# A nanobody against a Bacteroidota SET domain-containing protein

The target was a SET domain-containing protein from Bacteroidota.

Target sequence: MLSLPHLYVAPSDLGGRGVFTARSIPPETIIELAPVILLSAEDRVIIHETHLHDYYFQWDGNRAAIALGLGSIYNHANQANAAFKLDYEFKQIRFAAVCEISAGSEITVDYRLGAPDMKLWFTDES

Starting nanobody, numbered sequentially along the chain: QVQLQESGGGLVQPGGSLRLSCAASGTSARLRSMGWYRQAPGKERELVASITYRGNILYAESVEGRFTISRDNVKNTLYLQMNSLKPEDTAMYYCRDRDTGSWGQGTQVTVSS

All structures and outcomes described here came from computation, and none from measurement.

## CDR2 and the target's Tyr56

The first trial, T52H, was predicted to make the binder less sticky toward the target. The binder's Thr52, in CDR2, had rested against the target's His53. With histidine there, no reliable complex could be modelled, perhaps because the ring needed more room than the compact threonine. The starting design remained the current lead.

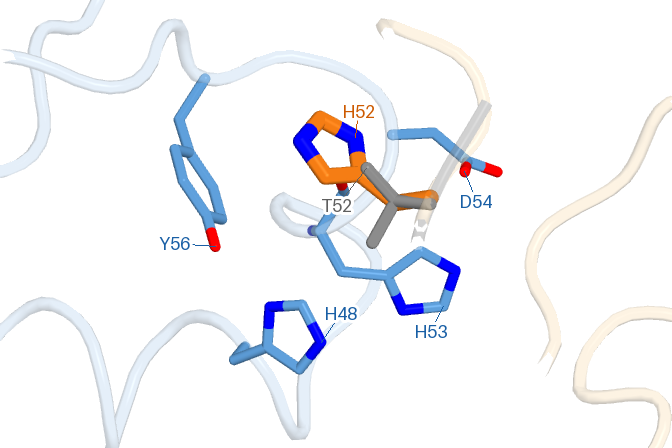
T52H near the target's His48, His53, Asp54 and Tyr56, with the old side chain in gray, the new one in orange and target residues in blue. Throughout, dashed lines are the polar contacts of just the one model drawn; only those that persist from model to model count as bonds in the text.

In the N56A variant, the modelled interaction was strengthened. The binder's Asn56 had hydrogen-bonded to the backbone of the target's Tyr56 and Gln58, whereas alanine simply packed against both. The binder shifted, bringing its Thr52 against the target's Tyr56 and adding hydrogen bonds from its Arg54 and Asp99, although its Leu31 lost some packing. A smaller side chain may have let the loop settle more favorably. N56A was carried forward.

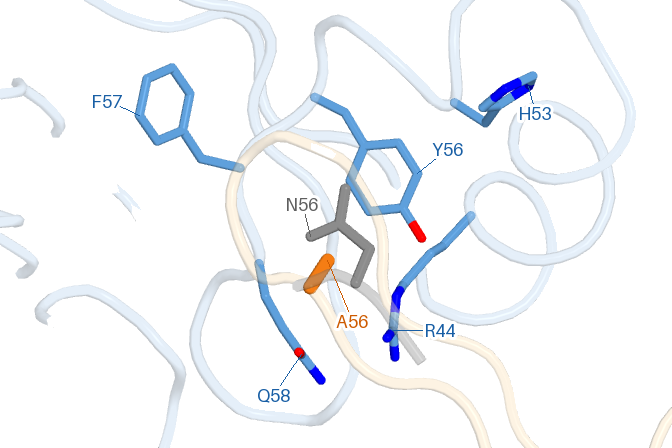
N56A beside the target's Tyr56, Phe57 and Gln58.

## Around the target's histidines

Introduced into the current lead, R30E/S50G produced no net change in predicted binding. In CDR1, Arg30 had contacted the target's Leu14; glutamate instead lay against the target's His76 and Asn78, bonding to the latter's backbone. In CDR2, glycine gave up Ser50's hydrogen bond to the target's His48. Gains and losses may have cancelled as the binder moved, and neither substitution was kept.

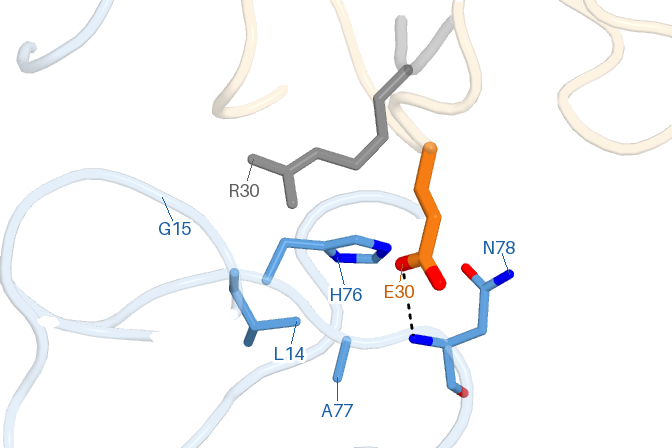
R30E with the target's Leu14, His76 and Asn78.

By the model's reckoning, the S33H variant was a weaker binder than the current lead. Ser33, in CDR1, had touched the target's His53 and hydrogen-bonded to its Asp54. Histidine bonded to His53 instead, and the binder moved, costing its Arg54 and Arg98 hydrogen bonds to the target's backbone. That rearrangement may have outweighed the new bond.

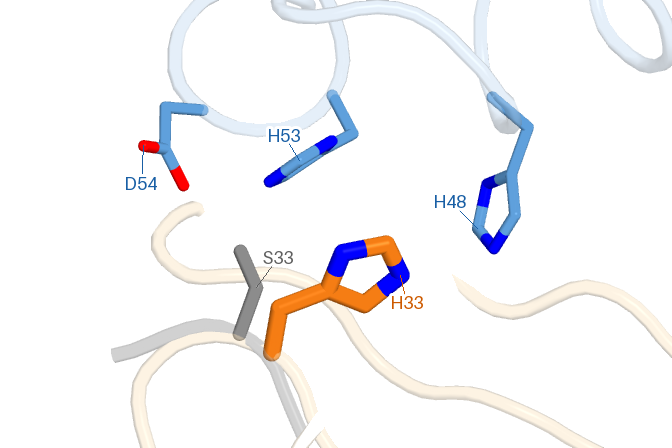
S33H among the target's His48, His53 and Asp54.

## Positions 52 to 55 of CDR2

G55L/Y59F rendered the binder less sticky in the prediction. The binder's Gly55 had only grazed the target, while leucine reached the target's Tyr111, Arg112 and Trp121. Neither tyrosine nor phenylalanine at binder position 59 made lasting contact. The complex rearranged, and the binder's Ser33 traded its bond to the target's Asp54 for one to His53. The added packing brought no net benefit, but neither substitution could be blamed alone.

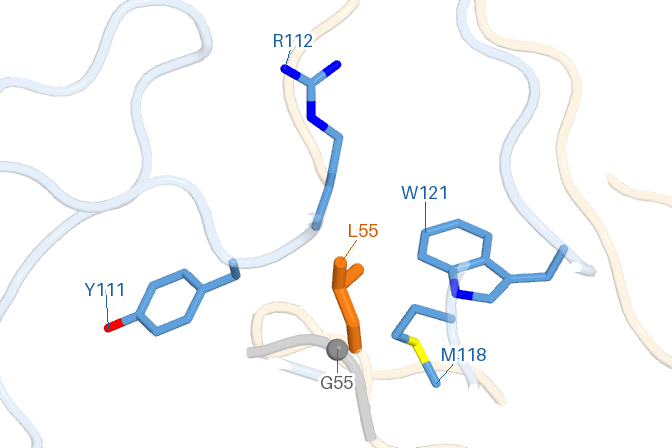
G55L near the target's Tyr111, Arg112 and Trp121.

In the R54N variant, the computed interaction was greatly weakened. The binder's Arg54 had hydrogen-bonded to the backbone of the target's Asp54, Tyr55, Ser72 and Tyr74, and also to Tyr111, while packing against Tyr55, Phe57 and Tyr111. Asparagine bonded to the backbone of the target's Tyr55 and Tyr56 and packed only on Tyr111. Short and neutral, it probably could neither span this aromatic pocket nor offer a positive charge to its backbone carbonyls.

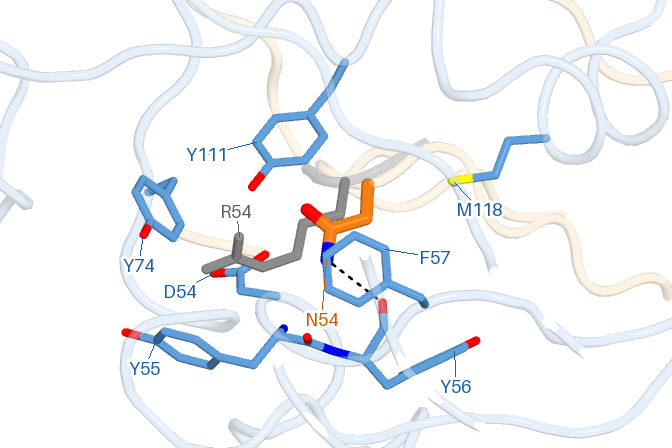
R54N with the target's Tyr55, Tyr56, Phe57 and Tyr111.

Placed in the current lead, T52W produced a large loss in predicted binding. The binder's Thr52 had been lodged against the target's His53 and Tyr56, and with tryptophan no credible arrangement emerged. Like the histidine result, this suggested a space too confined for a ring.

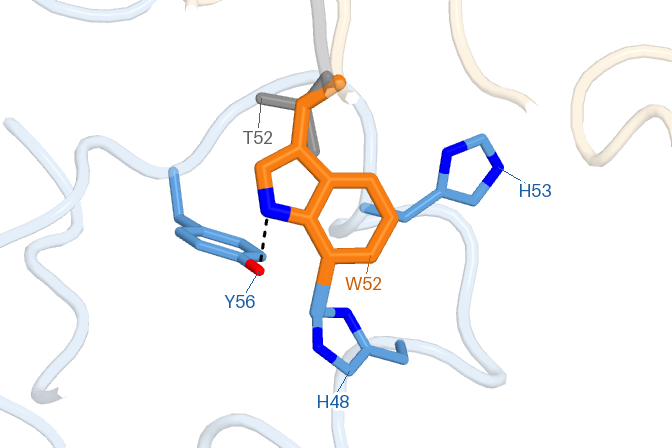
T52W beside the target's His48, His53 and Tyr56.

The model judged the R54K variant a stronger binder than the current lead. Lysine retained arginine's hydrogen bonds to the backbone of the target's Tyr55 and Ser72, and its packing against Tyr55, Phe57 and Tyr111, but gave up the other hydrogen bonds. Nearby, the binder's Leu31 regained the target's His76, and its Tyr53 met the target's Asp54. Taken with the asparagine result, this implied that reach and positive charge mattered more than the number of bonds, and that a slimmer tip fitted better. R54K joined N56A in the current lead.

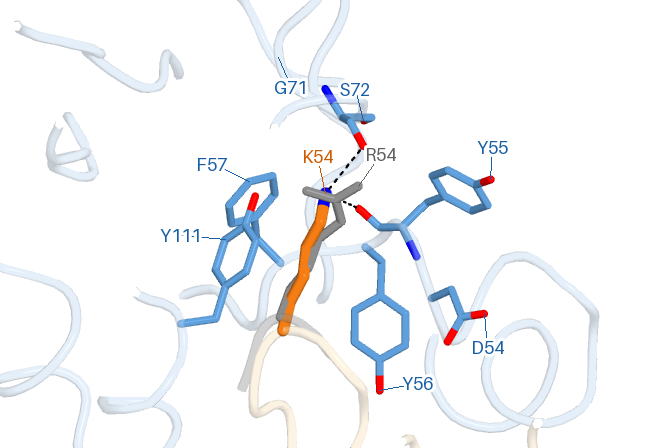
R54K with the target's Tyr55, Phe57, Ser72 and Tyr111.

G55M left the binder's predicted stickiness about the same. Where glycine had scarcely met the target, methionine lay against the target's Tyr111 and Phe122, and a shift let the binder's Lys54 hydrogen-bond to Tyr111. The position could evidently accept a long side chain, but the contacts did not explain why nothing was gained. Glycine stayed.

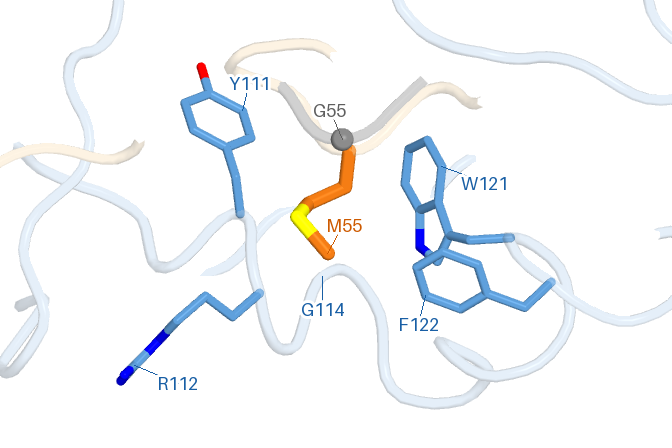
G55M near the target's Tyr111, Trp121 and Phe122.

## Where CDR1 and CDR2 met the target

In the R30Y/A56K variant, the predicted interaction was severely weakened. The binder's Arg30 had contacted the target's Leu14, and its Ala56 had packed against the target's Tyr56 and Gln58. No dependable complex was obtained after the change. Crowding by lysine would agree with the earlier benefit of shrinking position 56, but the tyrosine could also have been responsible.

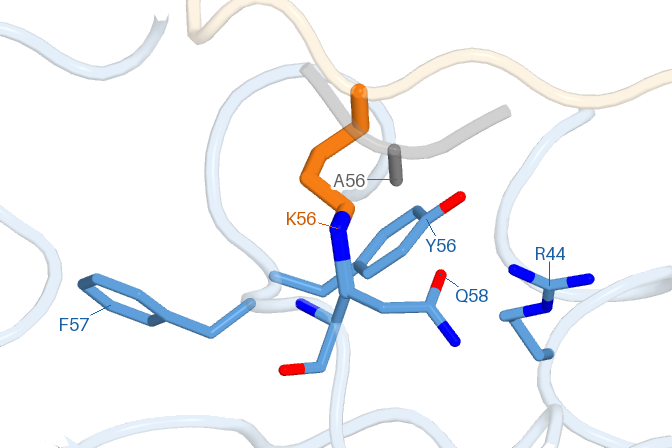
A56K beside the target's Arg44, Tyr56 and Gln58.

Added to the current lead, S33F produced no net change in modelled binding. In this background the binder's Ser33 had hydrogen-bonded to the target's His53. Phenylalanine packed against both His48 and His53 of the target, while the binder's Arg98 lost its hydrogen bonds to His48. Ring packing may have repaid those losses, so bulk alone was unlikely to explain the earlier setback with histidine. Serine was retained.

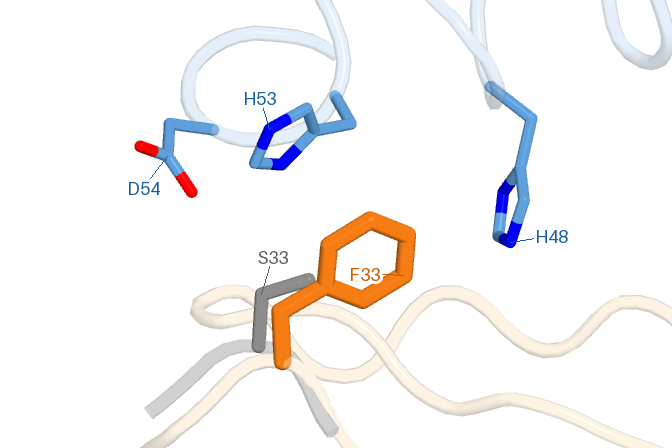
S33F among the target's His48, His53 and Asp54.

T52W, tried now alongside Lys54, was reckoned a far weaker binder than the current lead. Threonine's fit against the target's His53 and Tyr56 again gave way to a complex that could not be modelled with confidence. Changing binder position 54 had apparently made no room for tryptophan.

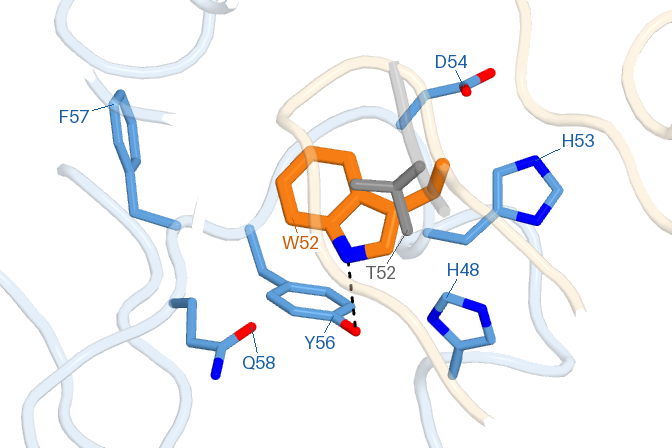
T52W with the target's His53, Asp54, Tyr56 and Phe57.

## CDR3 and the rim of the interface

R30D/R98L was predicted to make the binder stickier. In CDR3, Arg98 had hydrogen-bonded to the target's His48 and formed a salt bridge with its Glu49; leucine gave these up and packed on the target's His53. At binder position 30, aspartate left the target's Leu14 for Asn78. The binder's Ser33 and Ser50 also gained packing against the target's His53 and His48, respectively. Exposed salt bridges compete with water, so closer packing may have been worth more, though the credit could not be divided. Both substitutions entered the current lead.

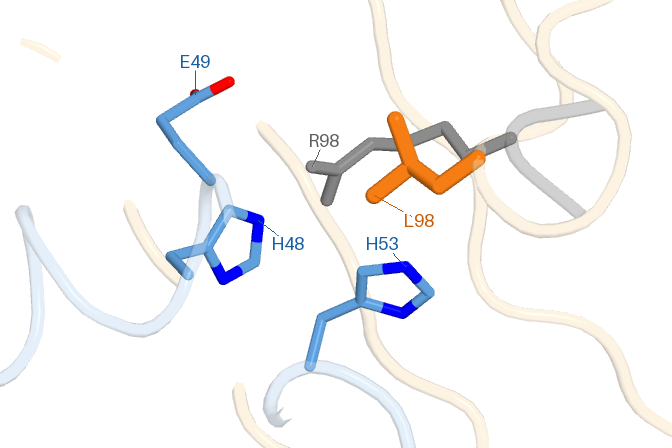
R98L near the target's His48, Glu49 and His53.

In the L31T variant, the computed interaction was weakened. Leu31, in CDR1, had packed against the target's His76, Tyr111 and Arg112, whereas threonine merely brushed His76 and Arg112. The shorter, more polar residue probably left these rings and the arginine's hydrocarbon stem poorly covered. Leucine stayed.

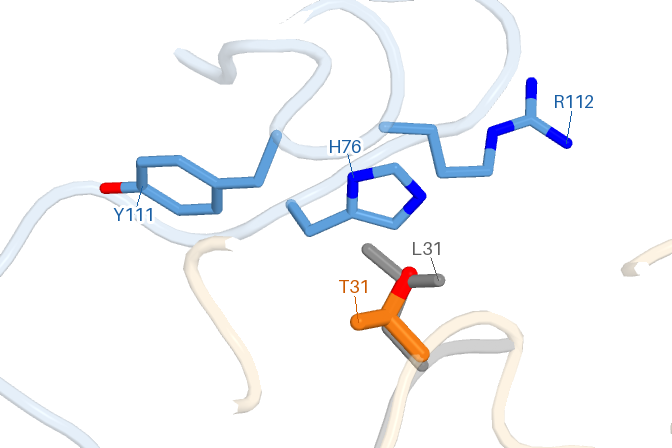
L31T beside the target's His76, Tyr111 and Arg112.

Introduced into the current lead, D99N left predicted binding essentially unchanged. Asp99, in CDR3, had sat close to the like charge of the target's Asp54, and asparagine replaced that repulsion with a hydrogen bond. The binder's Asp30, however, lost contact with the target's Asn78. Either the changes offset each other or the repulsion had cost little, and the substitution was not kept.

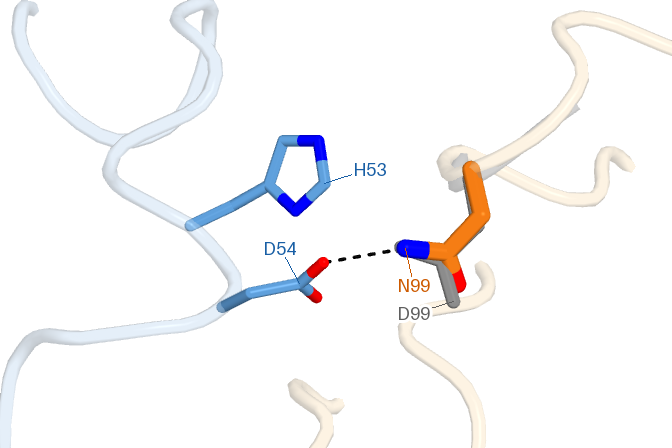
D99N near the target's His53 and Asp54.

By the model's estimate, the D30K/G55S variant bound about as well as the current lead. Lysine abandoned Asp30's contact with the target's Asn78 and only skimmed its Leu14, while serine gained a hydrogen bond to the backbone of the target's Tyr111. The binder shifted, its Ser33 bonding to the backbone of the target's His53 and its Leu31 losing its packing. New polar contacts may have balanced that loss. The current lead stood.

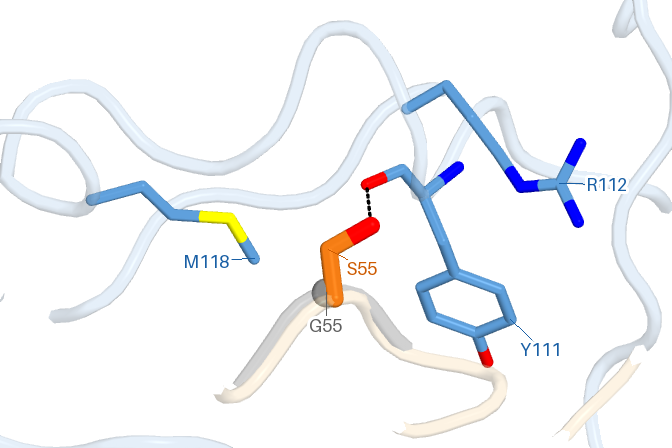
G55S with the target's Tyr111, Arg112 and Met118.

## The interface as a whole

The best design carried R30D/R54K/N56A/R98L. It was predicted to bind far better than the starting nanobody, and its interface was modelled with confidence.

Final sequence: QVQLQESGGGLVQPGGSLRLSCAASGTSADLRSMGWYRQAPGKERELVASITYKGAILYAESVEGRFTISRDNVKNTLYLQMNSLKPEDTAMYYCRDLDTGSWGQGTQVTVSS

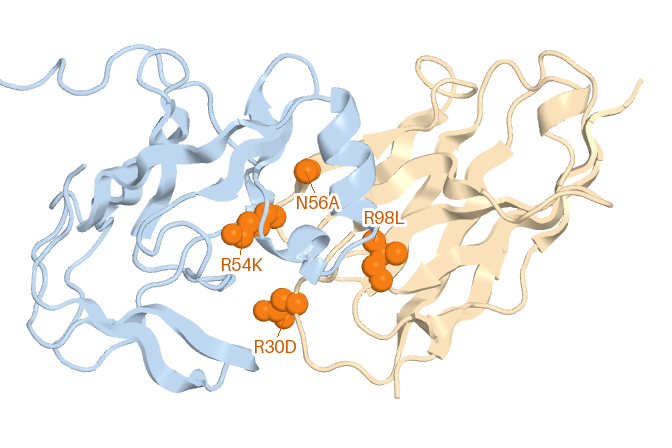
The whole final complex, with the target in pale blue, the binder in pale orange and side chains that differ from the start as orange spheres.

The predictions favored an interface centered on CDR2. Binder position 54 called for a long, positively charged side chain, lysine ahead of arginine, lying against the target's Tyr55, Phe57 and Tyr111 and bonding to the backbone of its Tyr55 and Ser72. On either side, compact residues did best: threonine at 52 and alanine at 56, both against the target's Tyr56. In CDR1, hydrophobic Leu31 was preferred for covering the target's His76, Tyr111 and Arg112. Asp30 and Leu98 were favored as a pair, resting on the target's Asn78 and His53. The binder's Tyr53, Ile57, Leu58 and framework Asn73 also made contacts, but were never varied.

The predictions argued against rings at binder position 52, a short neutral residue at 54, threonine at 31 and histidine at 33, as well as the pairs R30Y/A56K and G55L/Y59F. Adding contacts at position 55 or removing the charge at 99 brought no predicted gain. Overall, close fit appeared to count for more than a larger number of hydrogen bonds.